# Substitutions in a nanobody against acylphosphatase

The target is an acylphosphatase from Desulfovibrionaceae.

Target sequence: MIRSYHCVVTGKVQGVFFRAWVSDQAAALKLGGWTRNLDEGKVEVLMQGDETNIAEMRTRLLVGPPLSQVKDLKCEWIDYDTEHKAFEIR

Starting nanobody, numbered sequentially along the chain: EVQLVESGGGVVQPGGSLRLSCAASGFFSSSLAMYWYRQAAGIERELIAAITRGGIAIYVDSVKGRFTISRDNSENTMYLQMNSLRAEDTGLYYCARDGPFGSDSLSDLEASFSWGQGTLVTVSS

Here is the predicted structure of the unmutated complex.
Amino acid sequence: MIRSYHCVVTGKVQGVFFRAWVSDQAAALKLGGWTRNLDEGKVEVLMQGDETNIAEMRTRLLVGPPLSQVKDLKCEWIDYDTEHKAFEIR
Amino acid sequence: EVQLVESGGGVVQPGGSLRLSCAASGFFSSSLAMYWYRQAAGIERELIAAITRGGIAIYVDSVKGRFTISRDNSENTMYLQMNSLRAEDTGLYYCARDGPFGSDSLSDLEASFSWGQGTLVTVSS
């Protein structure tokens, strides 16, 4: 089990290049994991890596990329069954 | 316990400038992200700017290019320089600081923040 930070982003976050932006930010912060669209217009983000860089990413997620409107961000630490060395869009 | 106190609010004309301060006291960690929120009458508090743990300034679209967030070298005061103010910038401005990172599995991030009491900015038309 790999300790991972799991976030669900709510708001105007689909159709605004959100996942591409998350991937770019995560790569710059040397984070592994993935991001995907969920039902009801939400975005899911799983992050693995240095805790300081995960905290940095969390703050960036509160603002989001241009044209997005992040209304809520819910995050928790979880035990995850897969290690991700790179960050992928699913 | 940390206490955050905003100051610098006031009445300005459209196009004017104002500099807000957020002074922190008590137990304080300079490594935590800090935030500016604003609340106009009749709507929910909204995030407008943040300075991240790594010192990176980030802004929502509506204030980008007009507002500048910064942190004092003393690490106890955060600032918001507001330029080209508009009537829609009127509101109560709050500073906030991250809560402890690595909390339990179900958390509301904003509920975990330390919050100031707000300073009023009025942009008169």
């Amino acid at each position: 089990m790999i300790r991972s930070y799991h976030c669900v982003v709510t708001g105007k976050v689909q159709g605004v290049f959100f996942r591409a932006w998350v991937s770019d930010q995560a790569a710059a912060l040397k984070l592994g994991g993935w991001t995907r669209n969920l039902d009801e217009g939400k975005v899911e983000v799983l992050m693995q890596g240095d805790e300081t860089n995960i905290a940095e990413m969390r703050t960036r997620l509160l603002v989001g990329p241009p044209l997005s409107q992040v209304k809520d961000l819910k995050c928790e630490w979880i035990d995850y069954d897969t290690e991700h060395k790179a960050f992928e869009i699913r | 316990e940390v206490q955050l106190v905003e100051s610098g609010g006031g009445v300005v004309q459209p196009g004017g400038s104002l500099r807000l301060s957020c002074a922190a006291s008590g137990f304080f960690s300079s490594s935590l992200a800090m935030y500016w929120y604003r609340q106009a009458a009749g709507i929910e508090r909204e995030l407008i700017a943040a300075i991240t743990r790594g010192g990176i300034a980030i802004y929502v679209d509506s204030v980008k290019g007009r507002f500048t967030i910064s942190r004092d070298n003393s690490e106890n005061t955060m600032y918001l320089q507001m330029n080209s103010l508009r009537a829609e910038d009127t509101g109560l401005y709050y500073c906030a600081r991250d809560g402890p990172f690595g909390s339990d599995s179900l958390s509301d991030l904003e509920a975990s923040f330390s919050w100031g009491q707000g300073t009023l900015v009025t942009v008169s038309s």

All structures and outcomes here are computed rather than measured, so real binding may differ.

## Round 1: A33L/F101L

Following A33L/F101L, the complex shows greatly impaired predicted binding. In CDR1, A33 rests against target T59, whereas leucine meets target A55. In CDR3, L101 retains the phenylalanine's contacts with target Y5, A55, R58 and W77 but loses E51 and I54. CDR2 also loosens its hold on target E56 and T59. Neither substitution can be blamed alone, and the starting design remains the incumbent.

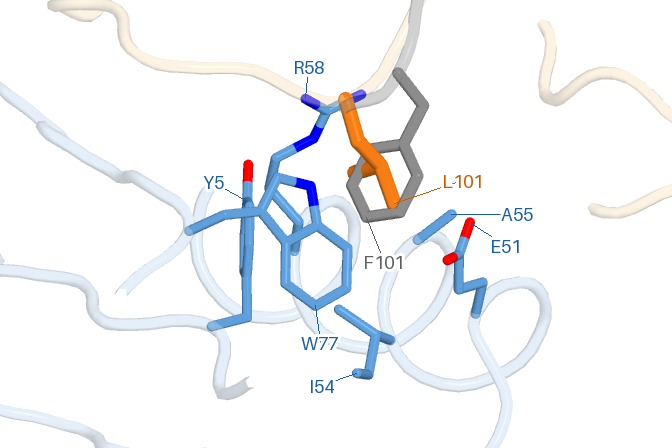
F101L, with the old side chain gray, the new one orange, and target Y5, E51, I54, A55, R58 and W77 blue. Dashes in these pictures mark polar contacts in a single prediction; the description keeps to bonds found in a majority of the models.

## Round 2: Y35W/Y59N

If Y35W/Y59N is applied, binding is expected to fall sharply. Binder Y35 hydrogen-bonds to target T59 and lies against T59 and L62, while binder Y59 only grazes target V63. The variant cannot be placed reliably, so its contacts are unknown. Trading the Y35 hydroxyl for a larger ring is a plausible cause, though the pair does not isolate it.

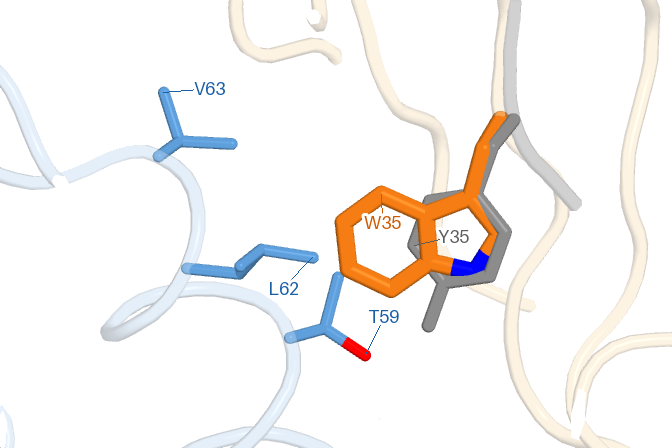
Y35W with target T59, L62 and V63.

## Round 3: T52H

Against the incumbent, T52H ranks far lower for predicted binding. Binder T52, in CDR2, hydrogen-bonds to target E56 and nestles against E56 and T59. No dependable pose emerges with histidine, whose ring may be too large to reproduce the fit of a small hydroxyl side chain.

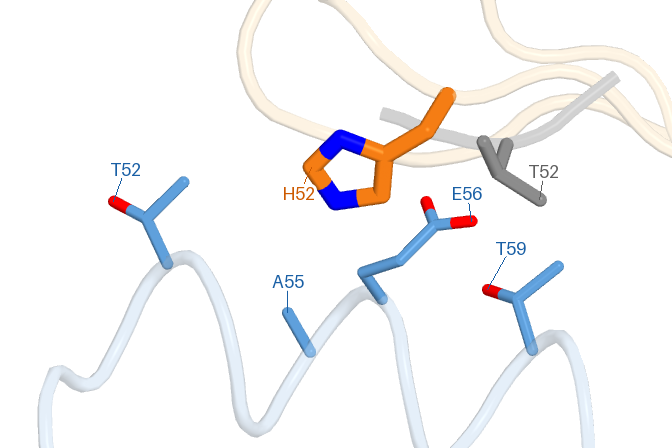
Binder T52H with the target's own T52, A55, E56 and T59.

## Round 4: D98N

D98N is flagged for a large drop in predicted affinity. Binder D98, in CDR3, forms a salt bridge with target R58, and the variant has no trustworthy placement. Asparagine keeps roughly the same shape but is neutral, which suggests that the negative charge matters.

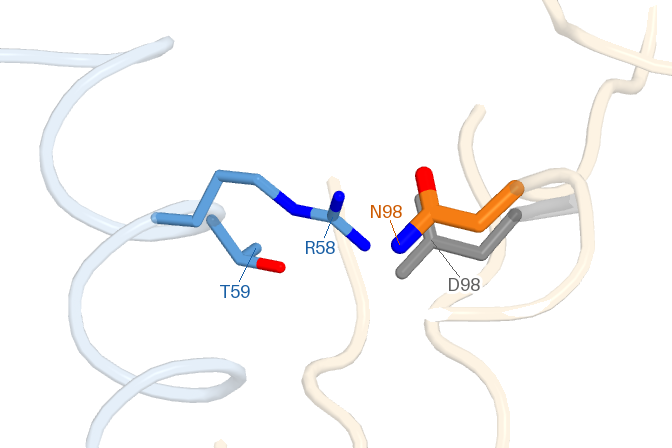
D98N with target R58 and T59.

## Round 5: G54R

Here G54R is examined, and modelled binding is enhanced. Glycine offers only a backbone hydrogen bond to target E56. Arginine keeps it, leans against target L29 and E56, and hydrogen-bonds to target N53. This added reach apparently outweighs the nearby positive charge of target R60. G54R is carried forward in the new incumbent.

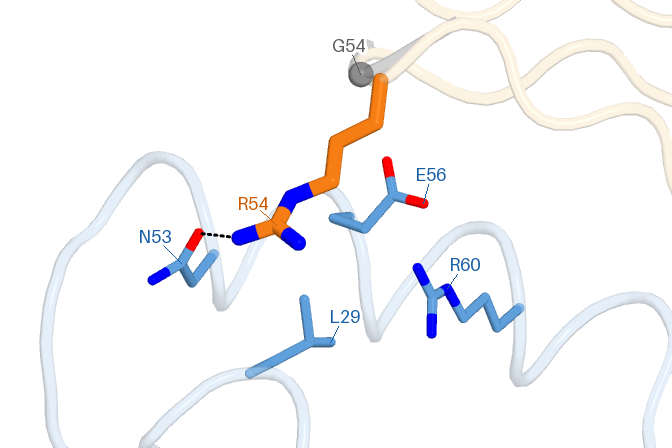
G54R with target L29, N53, E56 and R60.

## Round 6: A33T/S105G

Following A33T/S105G, predicted binding is severely impaired. Binder residue 33 still meets target T59, and 105 still skims target C75 and E76. Elsewhere, binder T52 loses its hydrogen bond to target E56 and its contact with T59, and binder R53 leaves target A55.

A salt bridge from binder R54 to target E56 appears, as do backbone bonds from CDR3 to target L73 and C75, but these evidently do not compensate. Both variants that enlarge A33 disturb CDR2, hinting at crowding, although neither changes A33 alone.

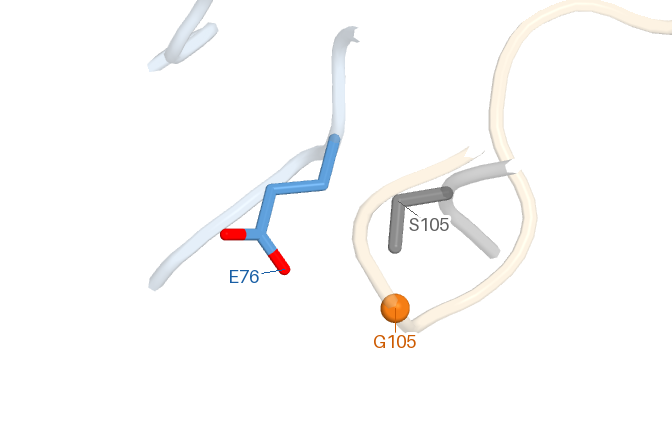
S105G beside target E76, with the old binder laid onto the new pose.

## Round 7: T52R

If T52R is applied to the binder, binding is expected to drop steeply. Arginine might seem a natural partner for target E56, but it replaces threonine's close fit against E56 and T59 and yields no reliable pose. Together with histidine, this suggests a site with little room, even for a complementary charge.

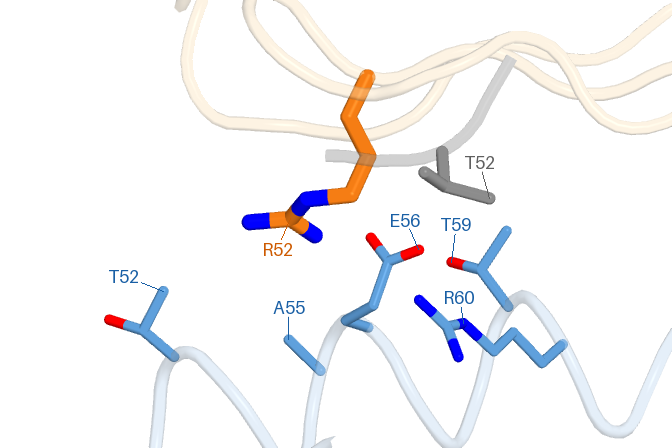
Binder T52R with target T52, A55, E56, T59 and R60.

## Round 8: S107W

Compared with the incumbent, S107W ranks about equally for predicted binding and is not kept. Serine only brushes target K74, while tryptophan lies across K74 and E76. Covering these charged strand residues may bury too little nonpolar surface to help.

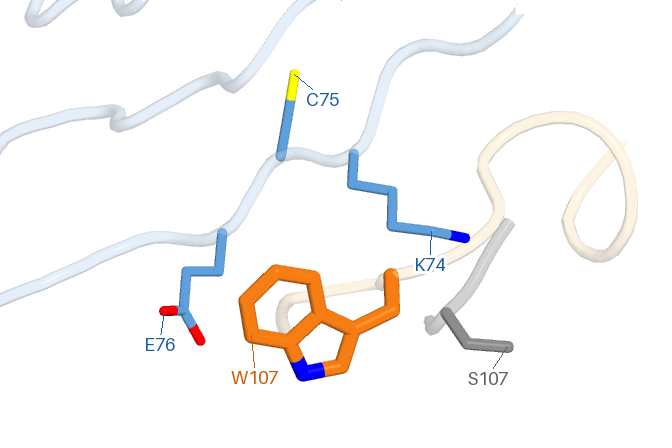
S107W with target K74, C75 and E76.

## Round 9: F113N

For F113N, the affinity prediction points down. Phenylalanine makes glancing contact with target L62, and asparagine has no lasting partner. Binder L109 also loses target R58 and L62, while binder S105 and L106 pick up target K74 and L62, respectively. The ring may therefore help shape CDR3 despite its slight direct contact.

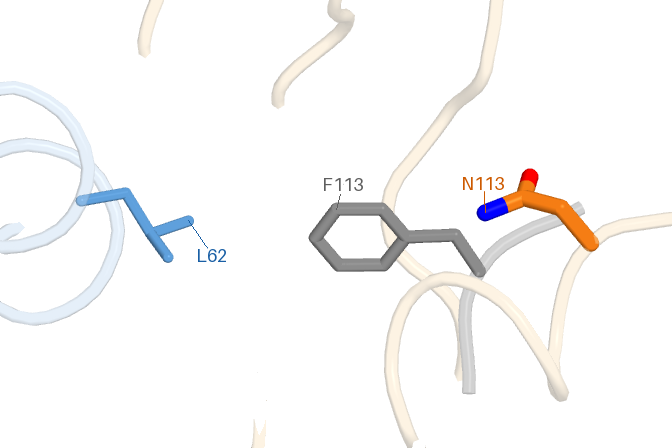
F113N with target L62.

## Round 10: R54K

Here R54K is examined, and modelled binding is essentially unaffected. Lysine preserves the contacts with target L29, N53 and E56, and the close approach to the like-charged target R60 disappears without evident benefit. Either long, basic side chain seems to serve, and R54 stays.

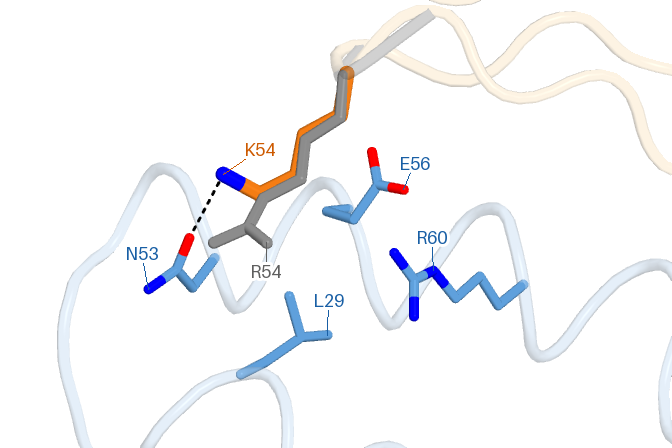
R54K with target L29, N53, E56 and R60.

## Round 11: D98S

Following D98S, the complex shows much weaker predicted binding. In this incumbent, D98 only grazes target R58 and T59, and serine makes no stable contact. Binder R53 loses its backbone bond to target E56 and binder R54 leaves target L29, though binder I58 gains target R60. The small local change does not explain so large a loss, but both neutral replacements point to a need for negative charge near target R58.

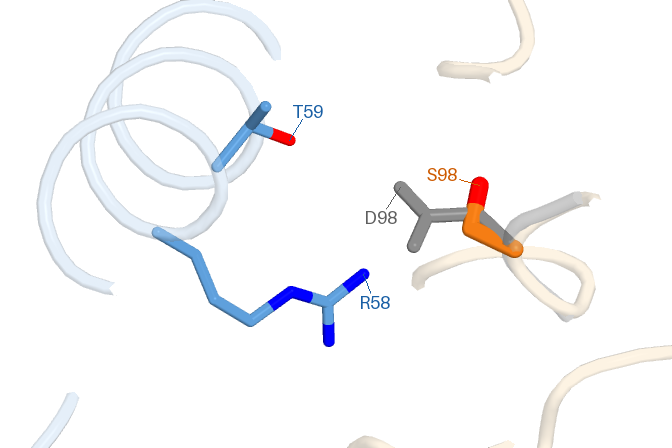
D98S with target R58 and T59.

## Round 12: L109I

If L109I is applied, binding is expected to rise. Leucine touches R58 and L62 on the target's helix. Isoleucine keeps R58 and exchanges L62 for L73 and C75 on the target's strand. Branching closer to the backbone may suit the space between helix and strand. The incumbent becomes G54R/L109I.

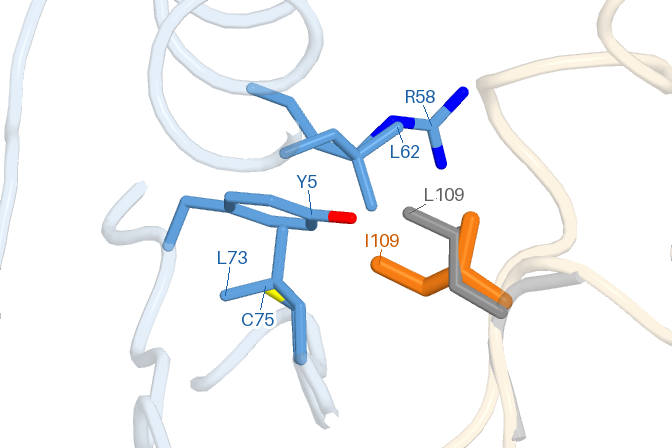
L109I with target Y5, R58, L62, L73 and C75.

## Round 13: F101L/S105I

Set against the incumbent, F101L/S105I ranks higher for predicted binding. L101 retains target Y5, I54, A55, R58 and W77, adds E51, and hydrogen-bonds through its backbone to Y5. I105 only skims target C75 and E76. The backbones of binder G99 and P100 now bond to target R58, and that of binder S103 pairs with the backbone of target W77, suggesting a better-seated loop.

Both substitutions are carried forward, with the credit unresolved. F101L also appears in round 1, so a substitution from a losing pair can belong to a winning one in another setting.

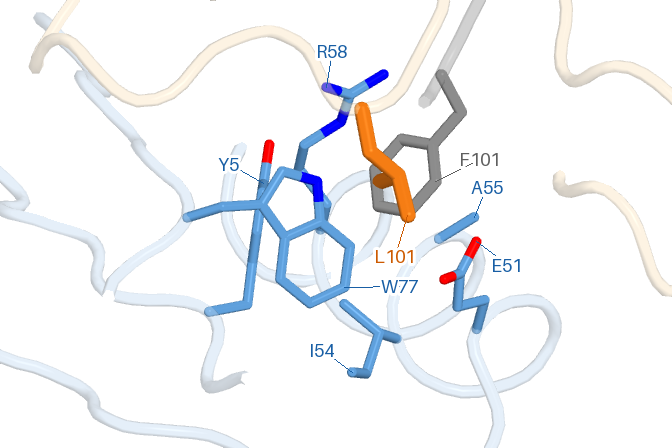
F101L with target Y5, E51, I54, A55, R58 and W77.

## Round 14: R53T

For R53T, predicted affinity reads flat. Threonine keeps the contact with target A55 and the backbone bond to target E56, and adds a side-chain hydrogen bond to E56. That bond may merely replace one to water, and R53 stays.

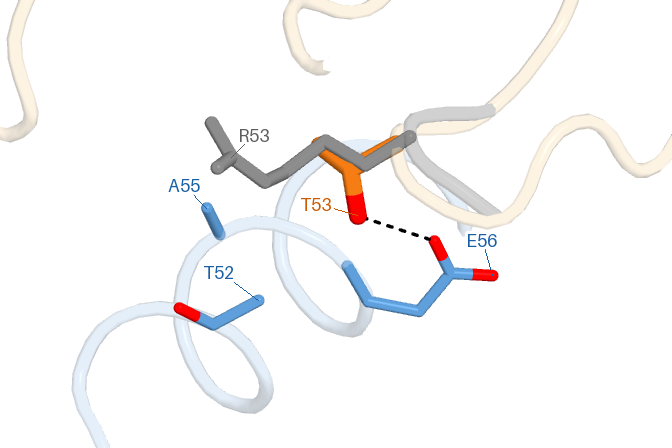
R53T with target T52, A55 and E56.

## Round 15: S107R

Here S107R is examined, and computed binding is little changed. Binder S107 now pairs with target C75 backbone to backbone, and arginine does the same. Such a bond needs no particular side chain, which probably explains the tolerance. The incumbent stands.

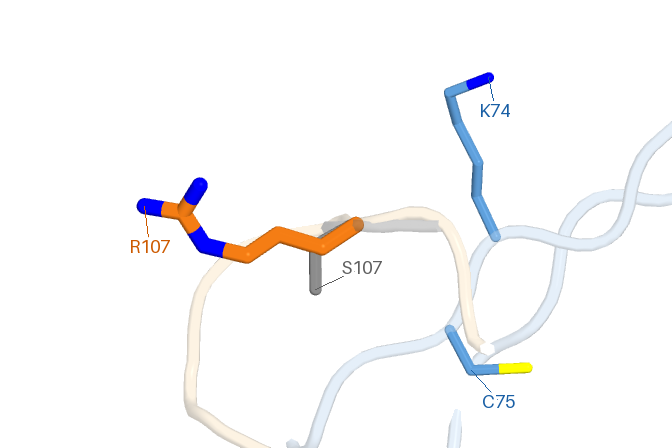
S107R with target K74 and C75.

## Round 16: D104S

Following D104S, predicted binding is about the same, and the substitution is not kept. The salt bridge to target R3 disappears, leaving serine faintly touching target E76 and W77. Unlike the charge at binder 98, this one seems dispensable, perhaps because water competes for it.

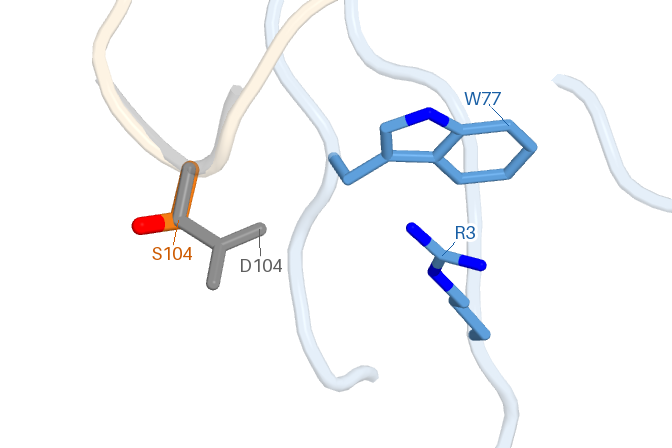
D104S with target R3 and W77.

## Round 17: I109Y

If I109Y is applied, binding is expected to decline greatly. Isoleucine fits among target R58, L62, L73 and C75 and pairs its backbone with that of L73. Tyrosine still touches L62 and L73 but loses the rest, including the backbone bond, and binder F113 parts from target L62. The ring is probably too bulky for this groove.

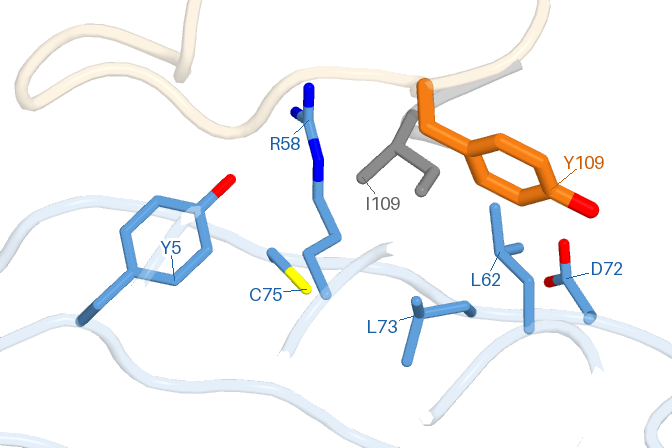
I109Y with target Y5, R58, L62, D72, L73 and C75.

## Round 18: S107E

Beside the incumbent, S107E ranks about level for predicted binding and is not adopted. Glutamate preserves the backbone pairing with target C75 and gains no salt bridge to nearby target K74. With aromatic, basic and acidic replacements all tolerated, this side chain appears to matter little.

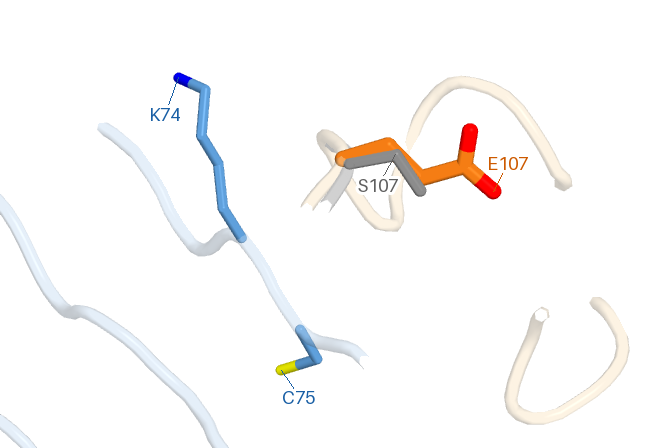
S107E with target K74 and C75.

## Round 19: D104I

D104I registers no clear change in predicted affinity, so the incumbent stays. Like serine, isoleucine gives up the salt bridge to target R3 and only brushes target E76 and W77. This reinforces the inference that the bridge contributes little.

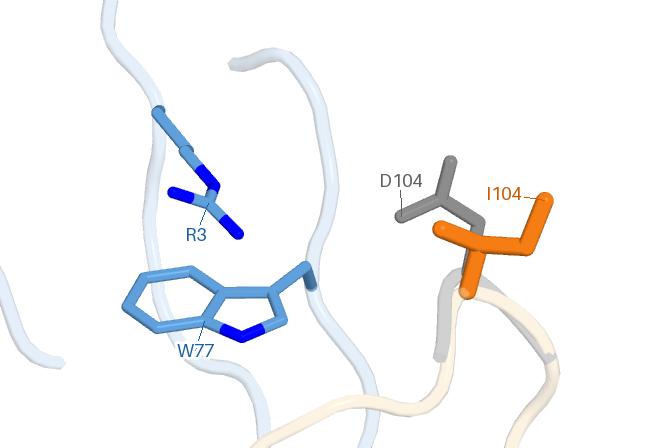
D104I with target R3 and W77.

## The final design: G54R/F101L/S105I/L109I

The best design overall carries G54R/F101L/S105I/L109I. It ranks far above the start for predicted binding, and its interface is modelled with confidence.

Final sequence: EVQLVESGGGVVQPGGSLRLSCAASGFFSSSLAMYWYRQAAGIERELIAAITRRGIAIYVDSVKGRFTISRDNSENTMYLQMNSLRAEDTGLYYCARDGPLGSDILSDIEASFSWGQGTLVTVSS

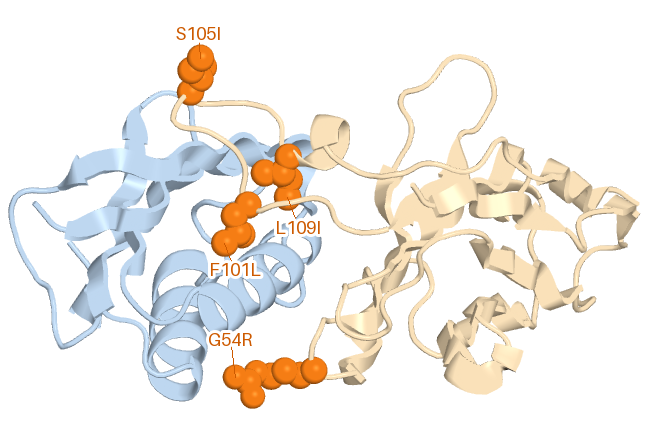
The whole final complex, with the target pale blue, the binder pale orange and the side chains that differ from the start as orange spheres.

## What this target wants from a binder

Along the target's helix, the predictions favor a close fit, with binder Y35 hydrogen-bonded to target T59, the small binder T52 bonded to target E56, and probably alanine at 33. They also favor a long, basic residue at binder 54, reaching target L29 and N53, and aspartate at binder 98, facing target R58.

Between helix and strand, they favor moderately sized hydrophobic side chains. Binder L101, introduced together with I105, sits against target Y5 and W77, and binder I109 sits among target L62, L73 and C75, with binder F113 also meeting L62. The backbones of binder 103, 107 and 109 pair with the target's strand. The side chains at binder 53, 104 and 107 tolerate the replacements tried.

The predictions argue against bulky residues at binder 52 or 109, removing the charge at 98, and replacing the ring at 113 with a small polar group. Enlarging binder 33 or 35 also looks risky, although that evidence comes only from paired substitutions.